Q: The target is crAss001_48 related protein from Jeotgalibaca porci, possibly one domain of it, and the binder is an antibody Fv. Residues are counted straight along each chain, with H: for heavy and L: for light.
Target sequence: MQLNETIKLMNSDDYQDRFKAEYKQLSIRLQGLERMLYMYEMDKLSFEPKCSQELLASQALSMRTYQAILEERARIENIQLYQVG
Starting design: VH: QVQLVQSGAEVKKPGASVKVSCKASGYDFTDYDISWVRQAPGQGIEWMGWIDADTGKTNYAQKVQGRVTMTTDRSTSTAYMDLRSLRSDDTAVYYCARLPNWDDDTTDPEYLREVWGQGTTVTVSS VL: DVVMTQSPLSLPVTLGQPASISCRSSQSVVSSILINRLNWFQQRPGQSPRRLIYKASDRDSGVPDRFSGSGSGTDFTLKISRVEAEDVGFYYCMQDARAQRTFGGGTKVEIK

Structure prediction before any mutation:
Amino acid sequence: MQLNETIKLMNSDDYQDRFKAEYKQLSIRLQGLERMLYMYEMDKLSFEPKCSQELLASQALSMRTYQAILEERARIENIQLYQVG
Amino acid sequence: QVQLVQSGAEVKKPGASVKVSCKASGYDFTDYDISWVRQAPGQGIEWMGWIDADTGKTNYAQKVQGRVTMTTDRSTSTAYMDLRSLRSDDTAVYYCARLPNWDDDTTDPEYLREVWGQGTTVTVSS
Amino acid sequence: DVVMTQSPLSLPVTLGQPASISCRSSQSVVSSILINRLNWFQQRPGQSPRRLIYKASDRDSGVPDRFSGSGSGTDFTLKISRVEAEDVGFYYCMQDARAQRTFGGGTKVEIK
Repeated sequence: MQLNETIKLMNSDDYQDRFKAEYKQLSIRLQGLERMLYMYEMDKLSFEPKCSQELLASQALSMRTYQAILEERARIENIQLYQVG
Repeated sequence: QVQLVQSGAEVKKPGASVKVSCKASGYDFTDYDISWVRQAPGQGIEWMGWIDADTGKTNYAQKVQGRVTMTTDRSTSTAYMDLRSLRSDDTAVYYCARLPNWDDDTTDPEYLREVWGQGTTVTVSS
Repeated sequence: DVVMTQSPLSLPVTLGQPASISCRSSQSVVSSILINRLNWFQQRPGQSPRRLIYKASDRDSGVPDRFSGSGSGTDFTLKISRVEAEDVGFYYCMQDARAQRTFGGGTKVEIK
């Protein structure tokens, strides 16, 4: 699922839909940031980020923590995350 | 089916060059790097380098830096490894590989799978 | 270059018994986001290498669960819980934490 495809779920009247949308948006953005950091470590970026690698890595780690919390909440609330896609 | 098919065996003399081809099929060639390794008889696997099939950017192992050139041809979905100034210790089986990163943005299991070429035996003898 | 050192170099194992292979790196193979970028490959005689493990502990698709990876930082282990005849061959660790990727020297697993 692409980022723009989560908009309908984000605006749903159903709480579980909105939860799945939040998780999916976070996961897509995290994957993009992690890929960019990997490319930086491989010396494959075509541009130089203005923010330091350390700062961007800190952002990715914070987003990973957030993602893990959402996964635990979903387990407790019986929300099935793989179907948000 | 995702496949990497390599060119046939080569016999070369010291000082010559060899160019091994690796033709990709079954996926978008520009989505993944092509990696090259070699294995001398009775020896372990040695990393030679990789090429980004989209940009042409390369990274070569230090041991072969200066003697190797890796290229691609998008129109034929083919990667090439050119090793120059051959020595007897360059005798090896040369492999190309597509080694997808775990953080790629595709979820298709076939495109996440590693794929190796069948190997190309290069013999360097006087 | 990051030097990858494997031990033992040769590992004769009785069929059905466990096997353990060590890999040590000369520098940390942990990424900026705390991922252990350590891979394990299997190579059977006459075949291309096959990746078994990535991120130190994640099994690749189709790899039997008797294979497991562990470790962090600079010290890593591949374990085979019960060696089968088809597990004979060479095993290599490889780091991909740097653009300059490097393999360990290999460990030969054989039935004694």
All the structures and binding effects discussed here are computed; they may be plausible, but none has been measured. The first mutant joins two changes, H:K57->I in CDR-H2 and H:D105->Q in CDR-H3. What does the model say?

A: The predicted effect is positive, so this mutant becomes the best design so far. H:K57 bonds to the backbone of the target's D43 and lies against D43 and K44; H:I57 keeps only the contact with K44. H:D105 just grazes the target's Q31, while H:Q105 rests on E34 and R64. A likely reason is charge: each change removes one that sits near a like charge on the target, lysine by K44 and aspartate by E34. The two came together, so neither can be credited alone.

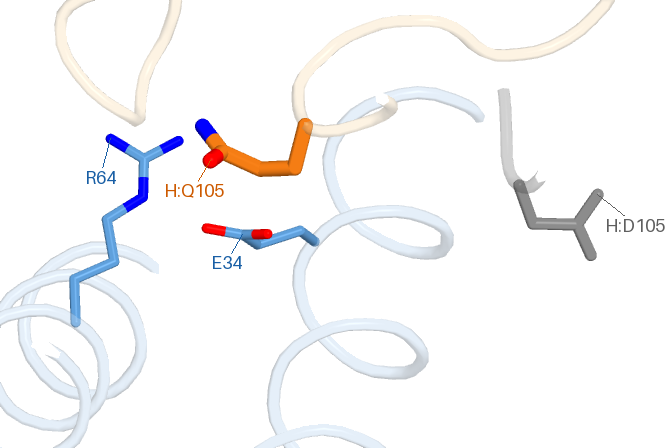
H:D105->Q near the target's E34 and R64, with the old side chain in gray, the new one in orange and the target's residues in blue. These views use one predicted model apiece and draw its polar contacts as dashes; the text goes by what most predictions agree on, which may be fewer bonds.

Q: On that design, take H:D104->P and H:T106->N in CDR-H3, with L:R101->H in CDR-L3.

A: This one is more likely to bind, by the model, and all three changes are carried forward. Little in the contacts explains it. H:D104 lightly touches the target's E34 and Y38, and H:P104 has no steady contact. H:T106 touches nothing before or after, and the light touch of L:R101 on Y38 moves to M42 with L:H101. Losing an acid close to E34 may help, but that is an inference, and the share of each change is unknown.

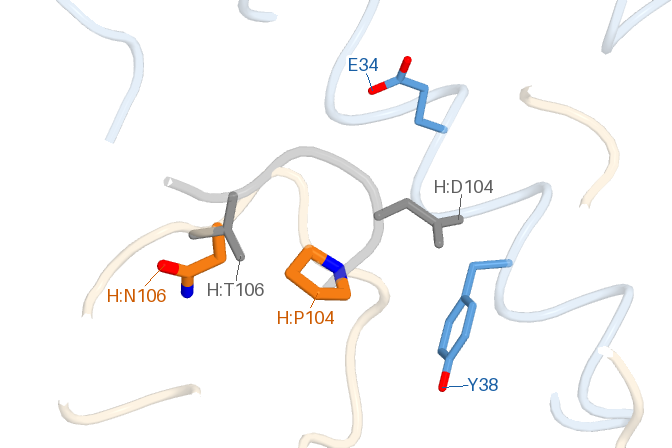
H:D104->P and H:T106->N, with the target's E34 and Y38.

Q: Next come H:P100->L in CDR-H3, L:R37->H in CDR-L1 and L:A99->D in CDR-L3.

A: The mutant is far less likely to bind, by the model, and is set aside. The prediction no longer settles on a way for it to dock, so there are no new contacts to read. In the best design so far, L:A99 lies against the target's M42 and D43, while H:P100 and L:R37 only brush Y38. Aspartate at L:99 would put a negative charge beside D43, which probably repels it, though the other two changes may share the blame.

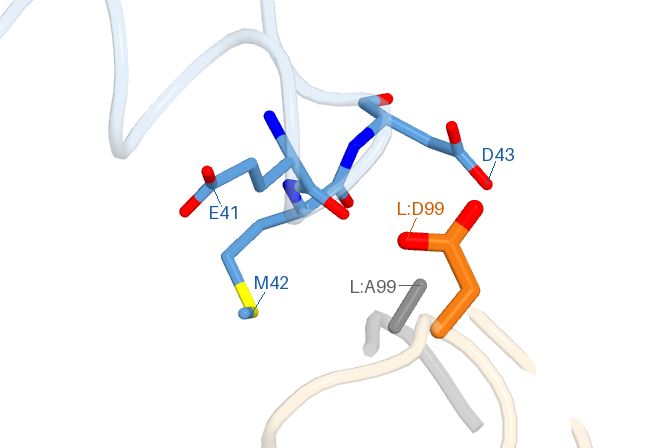
L:A99->D beside the target's E41, M42 and D43.

Q: What about H:D33->T in CDR-H1, L:L34->Y in CDR-L1 and L:D96->T in CDR-L3?

A: The predicted effect is strongly negative, and the best design so far stands. Again the model finds no docking it trusts. Before the changes, H:D33 forms a salt bridge with the target's K44, L:L34 covers L61, and L:D96 has a slight contact with M42. Threonine has no charge to pair with K44, which is a plausible cause, but the three changes can't be separated.

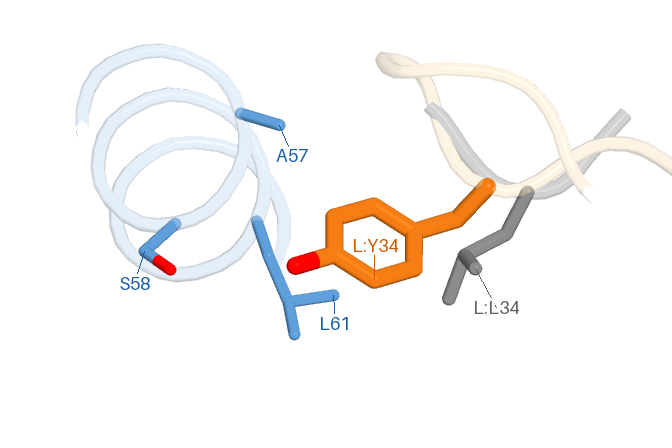
L:L34->Y, with the target's A57, S58 and L61.

Q: Now a different residue at the same heavy-chain position: H:D33->Y, together with L:R98->M in CDR-L3.

A: By the model, this mutant is also far less likely to bind, and it is dropped. No dependable pose comes out of the prediction. Tyrosine is large and aromatic but uncharged, so the salt bridge from H:D33 to the target's K44 can't survive the change, and that may be what hurts. L:R98 has only faint contact with E41 and M42, though its part in the result isn't isolated.

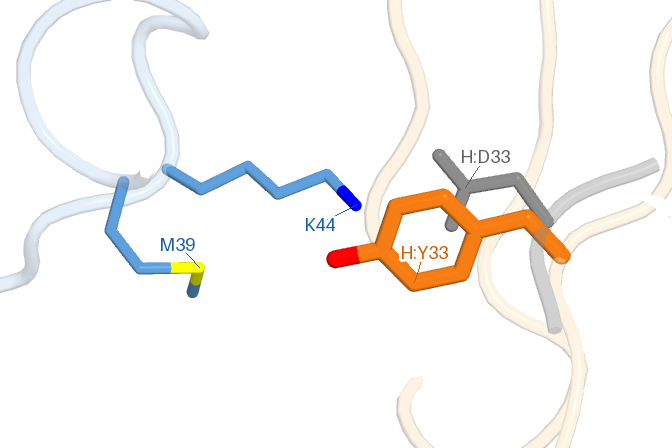
H:D33->Y, with the target's M39 and K44.

Q: Two neighbors in CDR-L1 change next, L:S31->R and L:S32->E.

A: The predicted effect is strongly negative, so neither is kept. Here the model does give a pose, and contacts even grow. L:R31 rests on the target's E41, which L:S31 only grazes. L:S32 bonds to E41 through both its backbone and its side chain; L:E32 keeps the backbone bond, loses the other, and leans on E41 and A57. A second acid pressed against E41 is probably unwelcome, and the arginine next door doesn't make up for it.

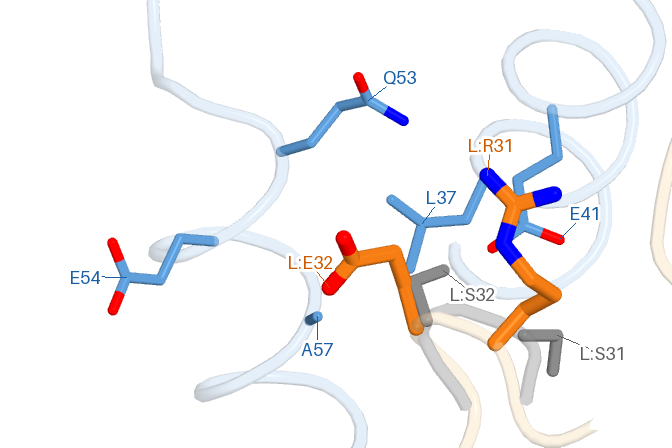
L:S31->R and L:S32->E, near the target's L37, E41, Q53, E54 and A57.

Q: Then H:D33->E in CDR-H1, H:W102->L in CDR-H3 and L:L34->F in CDR-L1.

A: This mutant is less likely to bind, by the model, and the best design so far remains. H:E33 keeps the salt bridge with the target's K44, and L:F34 still covers L61. H:W102, however, lies against R35, and H:L102 merely skims Y38. Other CDR-H3 residues pick up contacts with R35 and Y38, but H:Q105 loses R64. The smaller, non-aromatic leucine is the likeliest weak point, though no variant tests it alone.

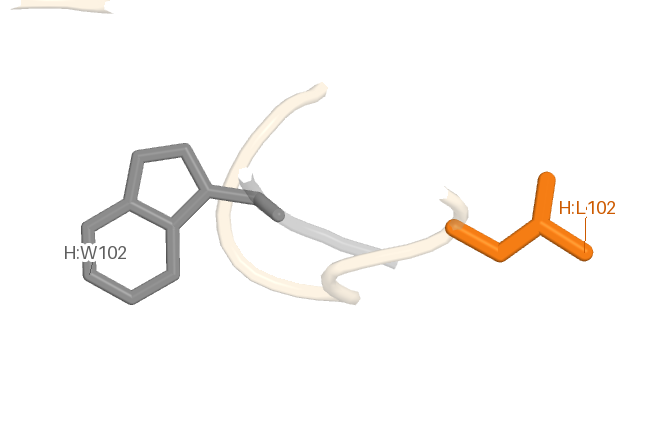
H:W102->L in CDR-H3, with no target residue drawn.

Q: Suppose the changes are H:D33->G, L:I33->V in CDR-L1 and L:A97->V in CDR-L3.

A: The model rates it far less likely to bind, and it goes no further. It has no trustworthy pose. H:D33 loses its whole side chain, and with it the charge that pairs with the target's K44, a likely contributor. L:I33 normally rests on E34, and L:A97 lightly meets E41 and M42; what their swaps to valine do can't be told from this result.

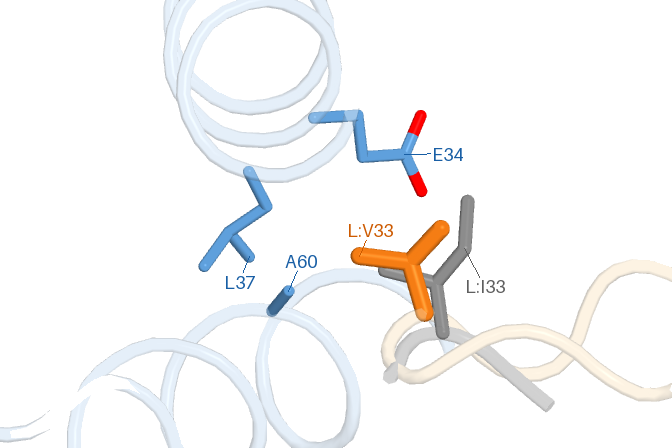
L:I33->V, with the target's E34, L37 and A60.

Q: Next, H:I57->L in CDR-H2, H:D103->N in CDR-H3 and L:D96->E in CDR-L3.

A: The predicted effect is close to neutral, and the best design so far is kept. H:L57 covers the target's K44 just as H:I57 does, which fits two greasy side chains of equal size. H:D103 lies against Y38, while H:N103 only touches Q31 in passing. L:E96 keeps the faint contact with M42 that L:D96 has.

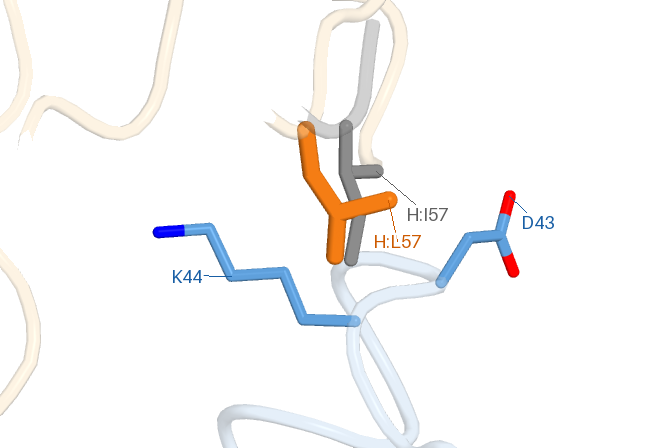
H:I57->L, with the target's D43 and K44.

Q: What happens with H:P100->L in CDR-H3, L:S31->Q in CDR-L1 and L:A99->N in CDR-L3?

A: It is less likely to bind, by the model, and is not adopted. The contacts don't say why. L:Q31 gains a hydrogen bond to the target's E41 and rests against it, L:N99 stays against M42 and D43, and H:W102 adds contact with E34. The only loss listed is the slight touch of H:P100 on Y38. More contacts, then, need not mean a better prediction.

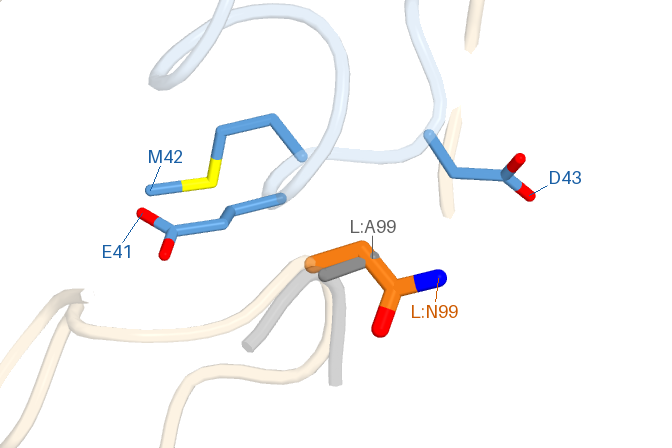
L:A99->N beside the target's E41, M42 and D43.

Q: And H:D103->S in CDR-H3 with L:S31->Y and L:L34->W in CDR-L1?

A: The predicted effect is strongly negative, and the mutant is discarded. The model can't place it with any certainty. In the best design so far, H:D103 lies against the target's Y38, L:S31 skims E41, and L:L34 covers L61. Tyrosine and tryptophan are both much bulkier than what they replace, so crowding in CDR-L1 is a reasonable guess, but not one the contacts can confirm.

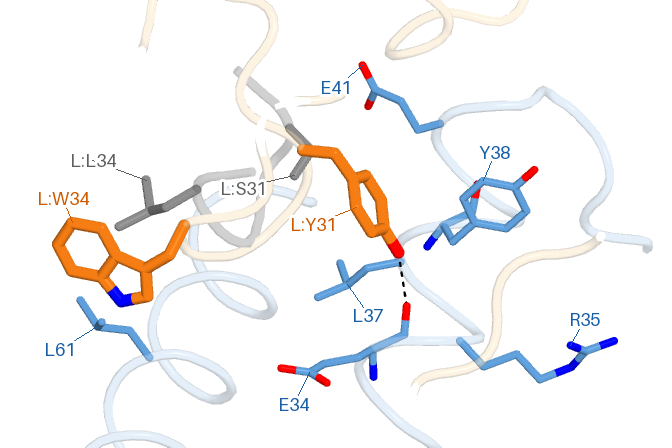
L:S31->Y and L:L34->W, near the target's E34, L37, Y38, E41 and L61.

Q: Try H:D103->E in CDR-H3, L:I35->T in CDR-L1 and L:R98->G in CDR-L3.

A: By the model, this mutant is about as likely to bind as the best design so far, which stays in place. H:E103 gives up the contact with the target's Y38, but H:N101 now bonds to Y38 and lies against it. H:W102 gains E34 as H:Q105 loses R64. L:I35 has no steady contact either way, and L:G98 still skims E41 and M42. Gains and losses may simply offset each other.

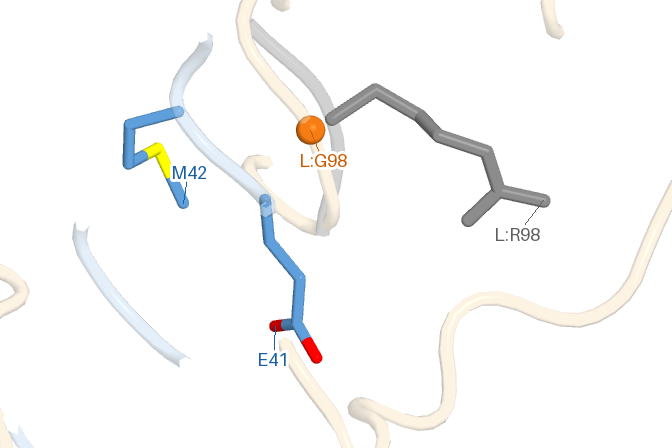
L:R98->G, with the target's E41 and M42.

Q: The next three are H:T55->S in CDR-H2, H:T107->A in CDR-H3 and L:D58->N in CDR-L2.

A: The predicted effect is positive, and this becomes the best design so far, with all three changes carried forward. None of these residues steadily touches the target, before or after. The differences lie elsewhere: H:N101 bonds to the target's Y38 and rests on it, H:W102 reaches E34, and H:Q105 leaves R64. Any benefit would have to be indirect, and the contacts don't show how it arises or which change brings it.

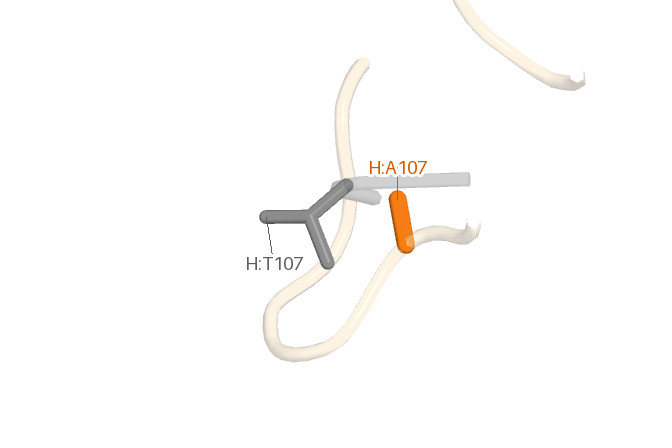
H:T107->A in CDR-H3, with no target residue drawn.

Q: On this updated design, change L:L34->I and L:R37->I, both in CDR-L1.

A: The mutant is far less likely to bind, by the model, and is rejected. L:I34 leaves the target's L61 for Y38, and L:I37 loses the light touch that L:R37 has on Y38. L:S31 and L:I33 gain contacts, but H:W102 and H:P104 come away from Q31, and H:Q105 loses its bond to Q67. Isoleucine is as greasy as leucine, so side-chain shape may matter at L:34, unless the loss of arginine is to blame.

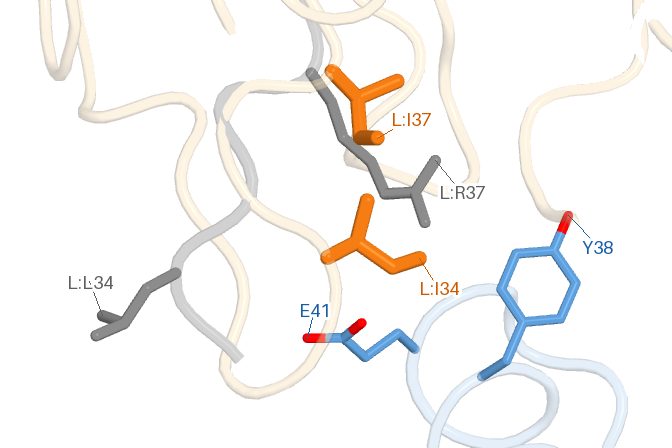
L:L34->I and L:R37->I, with the target's Y38 and E41.

Q: Now H:P104->N in CDR-H3, L:L34->G in CDR-L1 and L:H101->R in CDR-L3, the last restoring the starting residue.

A: The predicted effect is negative, and none of the three is kept. H:P104 rests on the target's Q31; H:N104 touches Q31, V84 and G85 only lightly. H:W102 also loses Q31. L:G34 has no side chain to cover L61, a likely part of the problem. L:R101 brushes Y38 and M42, where L:H101 brushes M42 alone.

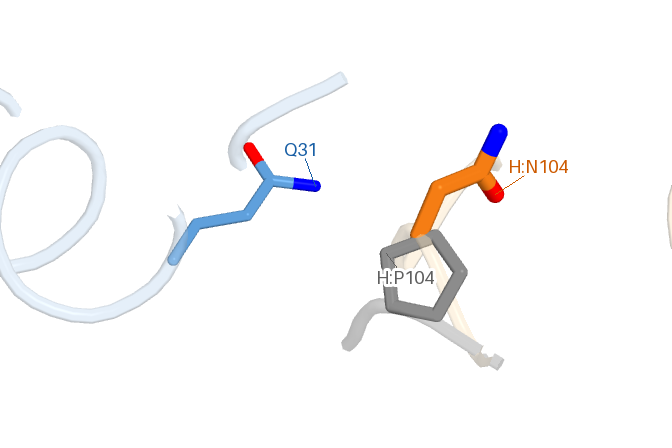
H:P104->N, with the target's Q31.

Q: What of H:W50->F in CDR-H2 and L:I35->P in CDR-L1?

A: This is far less likely to bind, by the model, so the best design so far holds. H:W50 covers both the target's M42 and K44, while the smaller H:F50 covers only K44, which may account for part of the drop. L:P35 loses a slight touch on R64. Nearby, L:S32 loses both bonds to E41 and its contact with Q53. A new bond from H:N59 to the backbone of M42 doesn't rescue the prediction.

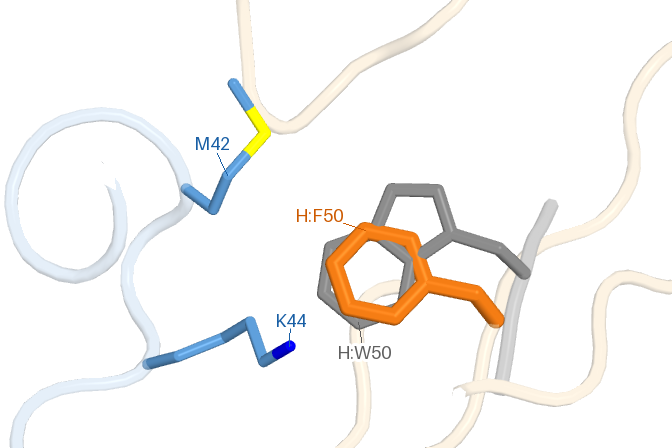
H:W50->F, with the target's M42 and K44.

Q: And H:P104->V in CDR-H3 with L:I33->V and L:L34->Q in CDR-L1?

A: The model finds it less likely to bind, and it is not taken up. H:V104 only skims the target's Q31. The smaller L:V33 trades firm contact with E34 for faint ones with L37, A60 and L61, while L:Q34 still covers L61. H:W102 loses Q31, E34 and R35, which is probably the most costly difference, whichever change causes it.

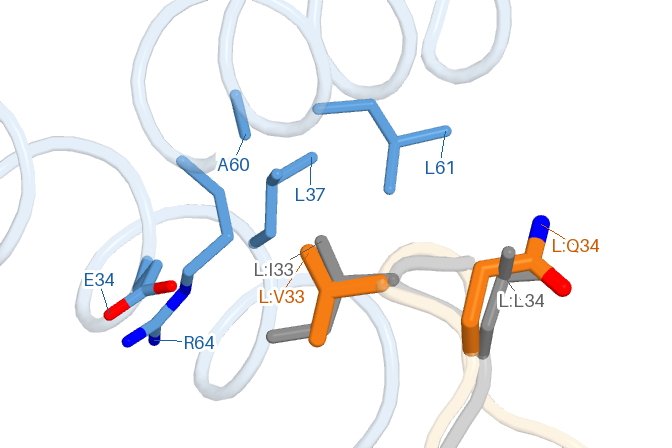
L:I33->V and L:L34->Q, near the target's E34, L37, A60, L61 and R64.

Q: Which design ends up best overall?

A: The one that includes H:T55->S, H:T107->A and L:D58->N on top of the two earlier sets of improvements. By the model it is far more likely to bind than the starting design, though its predicted interface is only moderately confident.
Final design: VH: QVQLVQSGAEVKKPGASVKVSCKASGYDFTDYDISWVRQAPGQGIEWMGWIDADSGITNYAQKVQGRVTMTTDRSTSTAYMDLRSLRSDDTAVYYCARLPNWDPQNADPEYLREVWGQGTTVTVSS VL: DVVMTQSPLSLPVTLGQPASISCRSSQSVVSSILINRLNWFQQRPGQSPRRLIYKASNRDSGVPDRFSGSGSGTDFTLKISRVEAEDVGFYYCMQDARAQHTFGGGTKVEIK

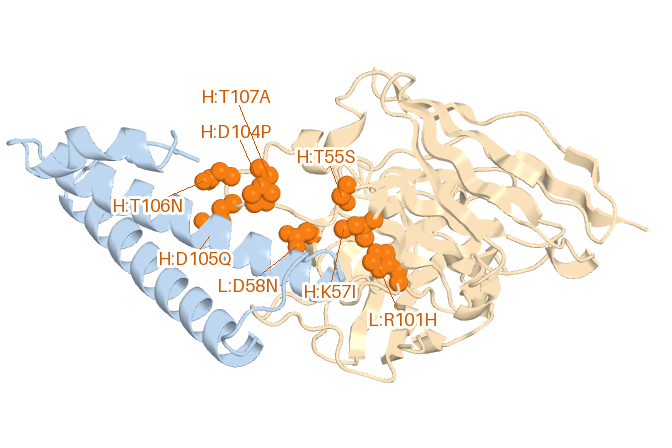
The whole final complex, with the target in pale blue, the binder in pale orange and the side chains that differ from the start as orange spheres.

Q: So what does this target want from a binder?

A: The predictions favor an acid facing the target's K44. H:D33 and H:D52 both form salt bridges there. Every uncharged residue tried at H:33 fares far worse, while glutamate keeps the bridge in a mutant that drops less, always alongside other changes. H:D52 is never varied. Around that lysine, a broad aromatic at H:50 and a greasy isoleucine or leucine at H:57 look suitable.

On the helix carrying Q31, E34, R35 and Y38, the predictions favor tryptophan at H:102, proline at H:104 and a neutral glutamine at H:105. H:N101 adds a bond to Y38. H:103 seems more forgiving: asparagine and glutamate leave the prediction about level, although serine appears in a much poorer mutant.

In the light chain, leucine at L:34 suits L61. Six replacements, larger, smaller or more polar, all come in poorer mutants, though never alone. Isoleucine at L:33 looks better than valine, with the same doubt. Serine at L:32 bonds to E41, and small alanine at L:99 fits beside M42 and D43.

What to avoid is extra acid near E41 and D43, uncharged residues at H:33, and bulk in CDR-L1. Contacts alone are a poor guide, since some mutants gain them and are still predicted to bind less well.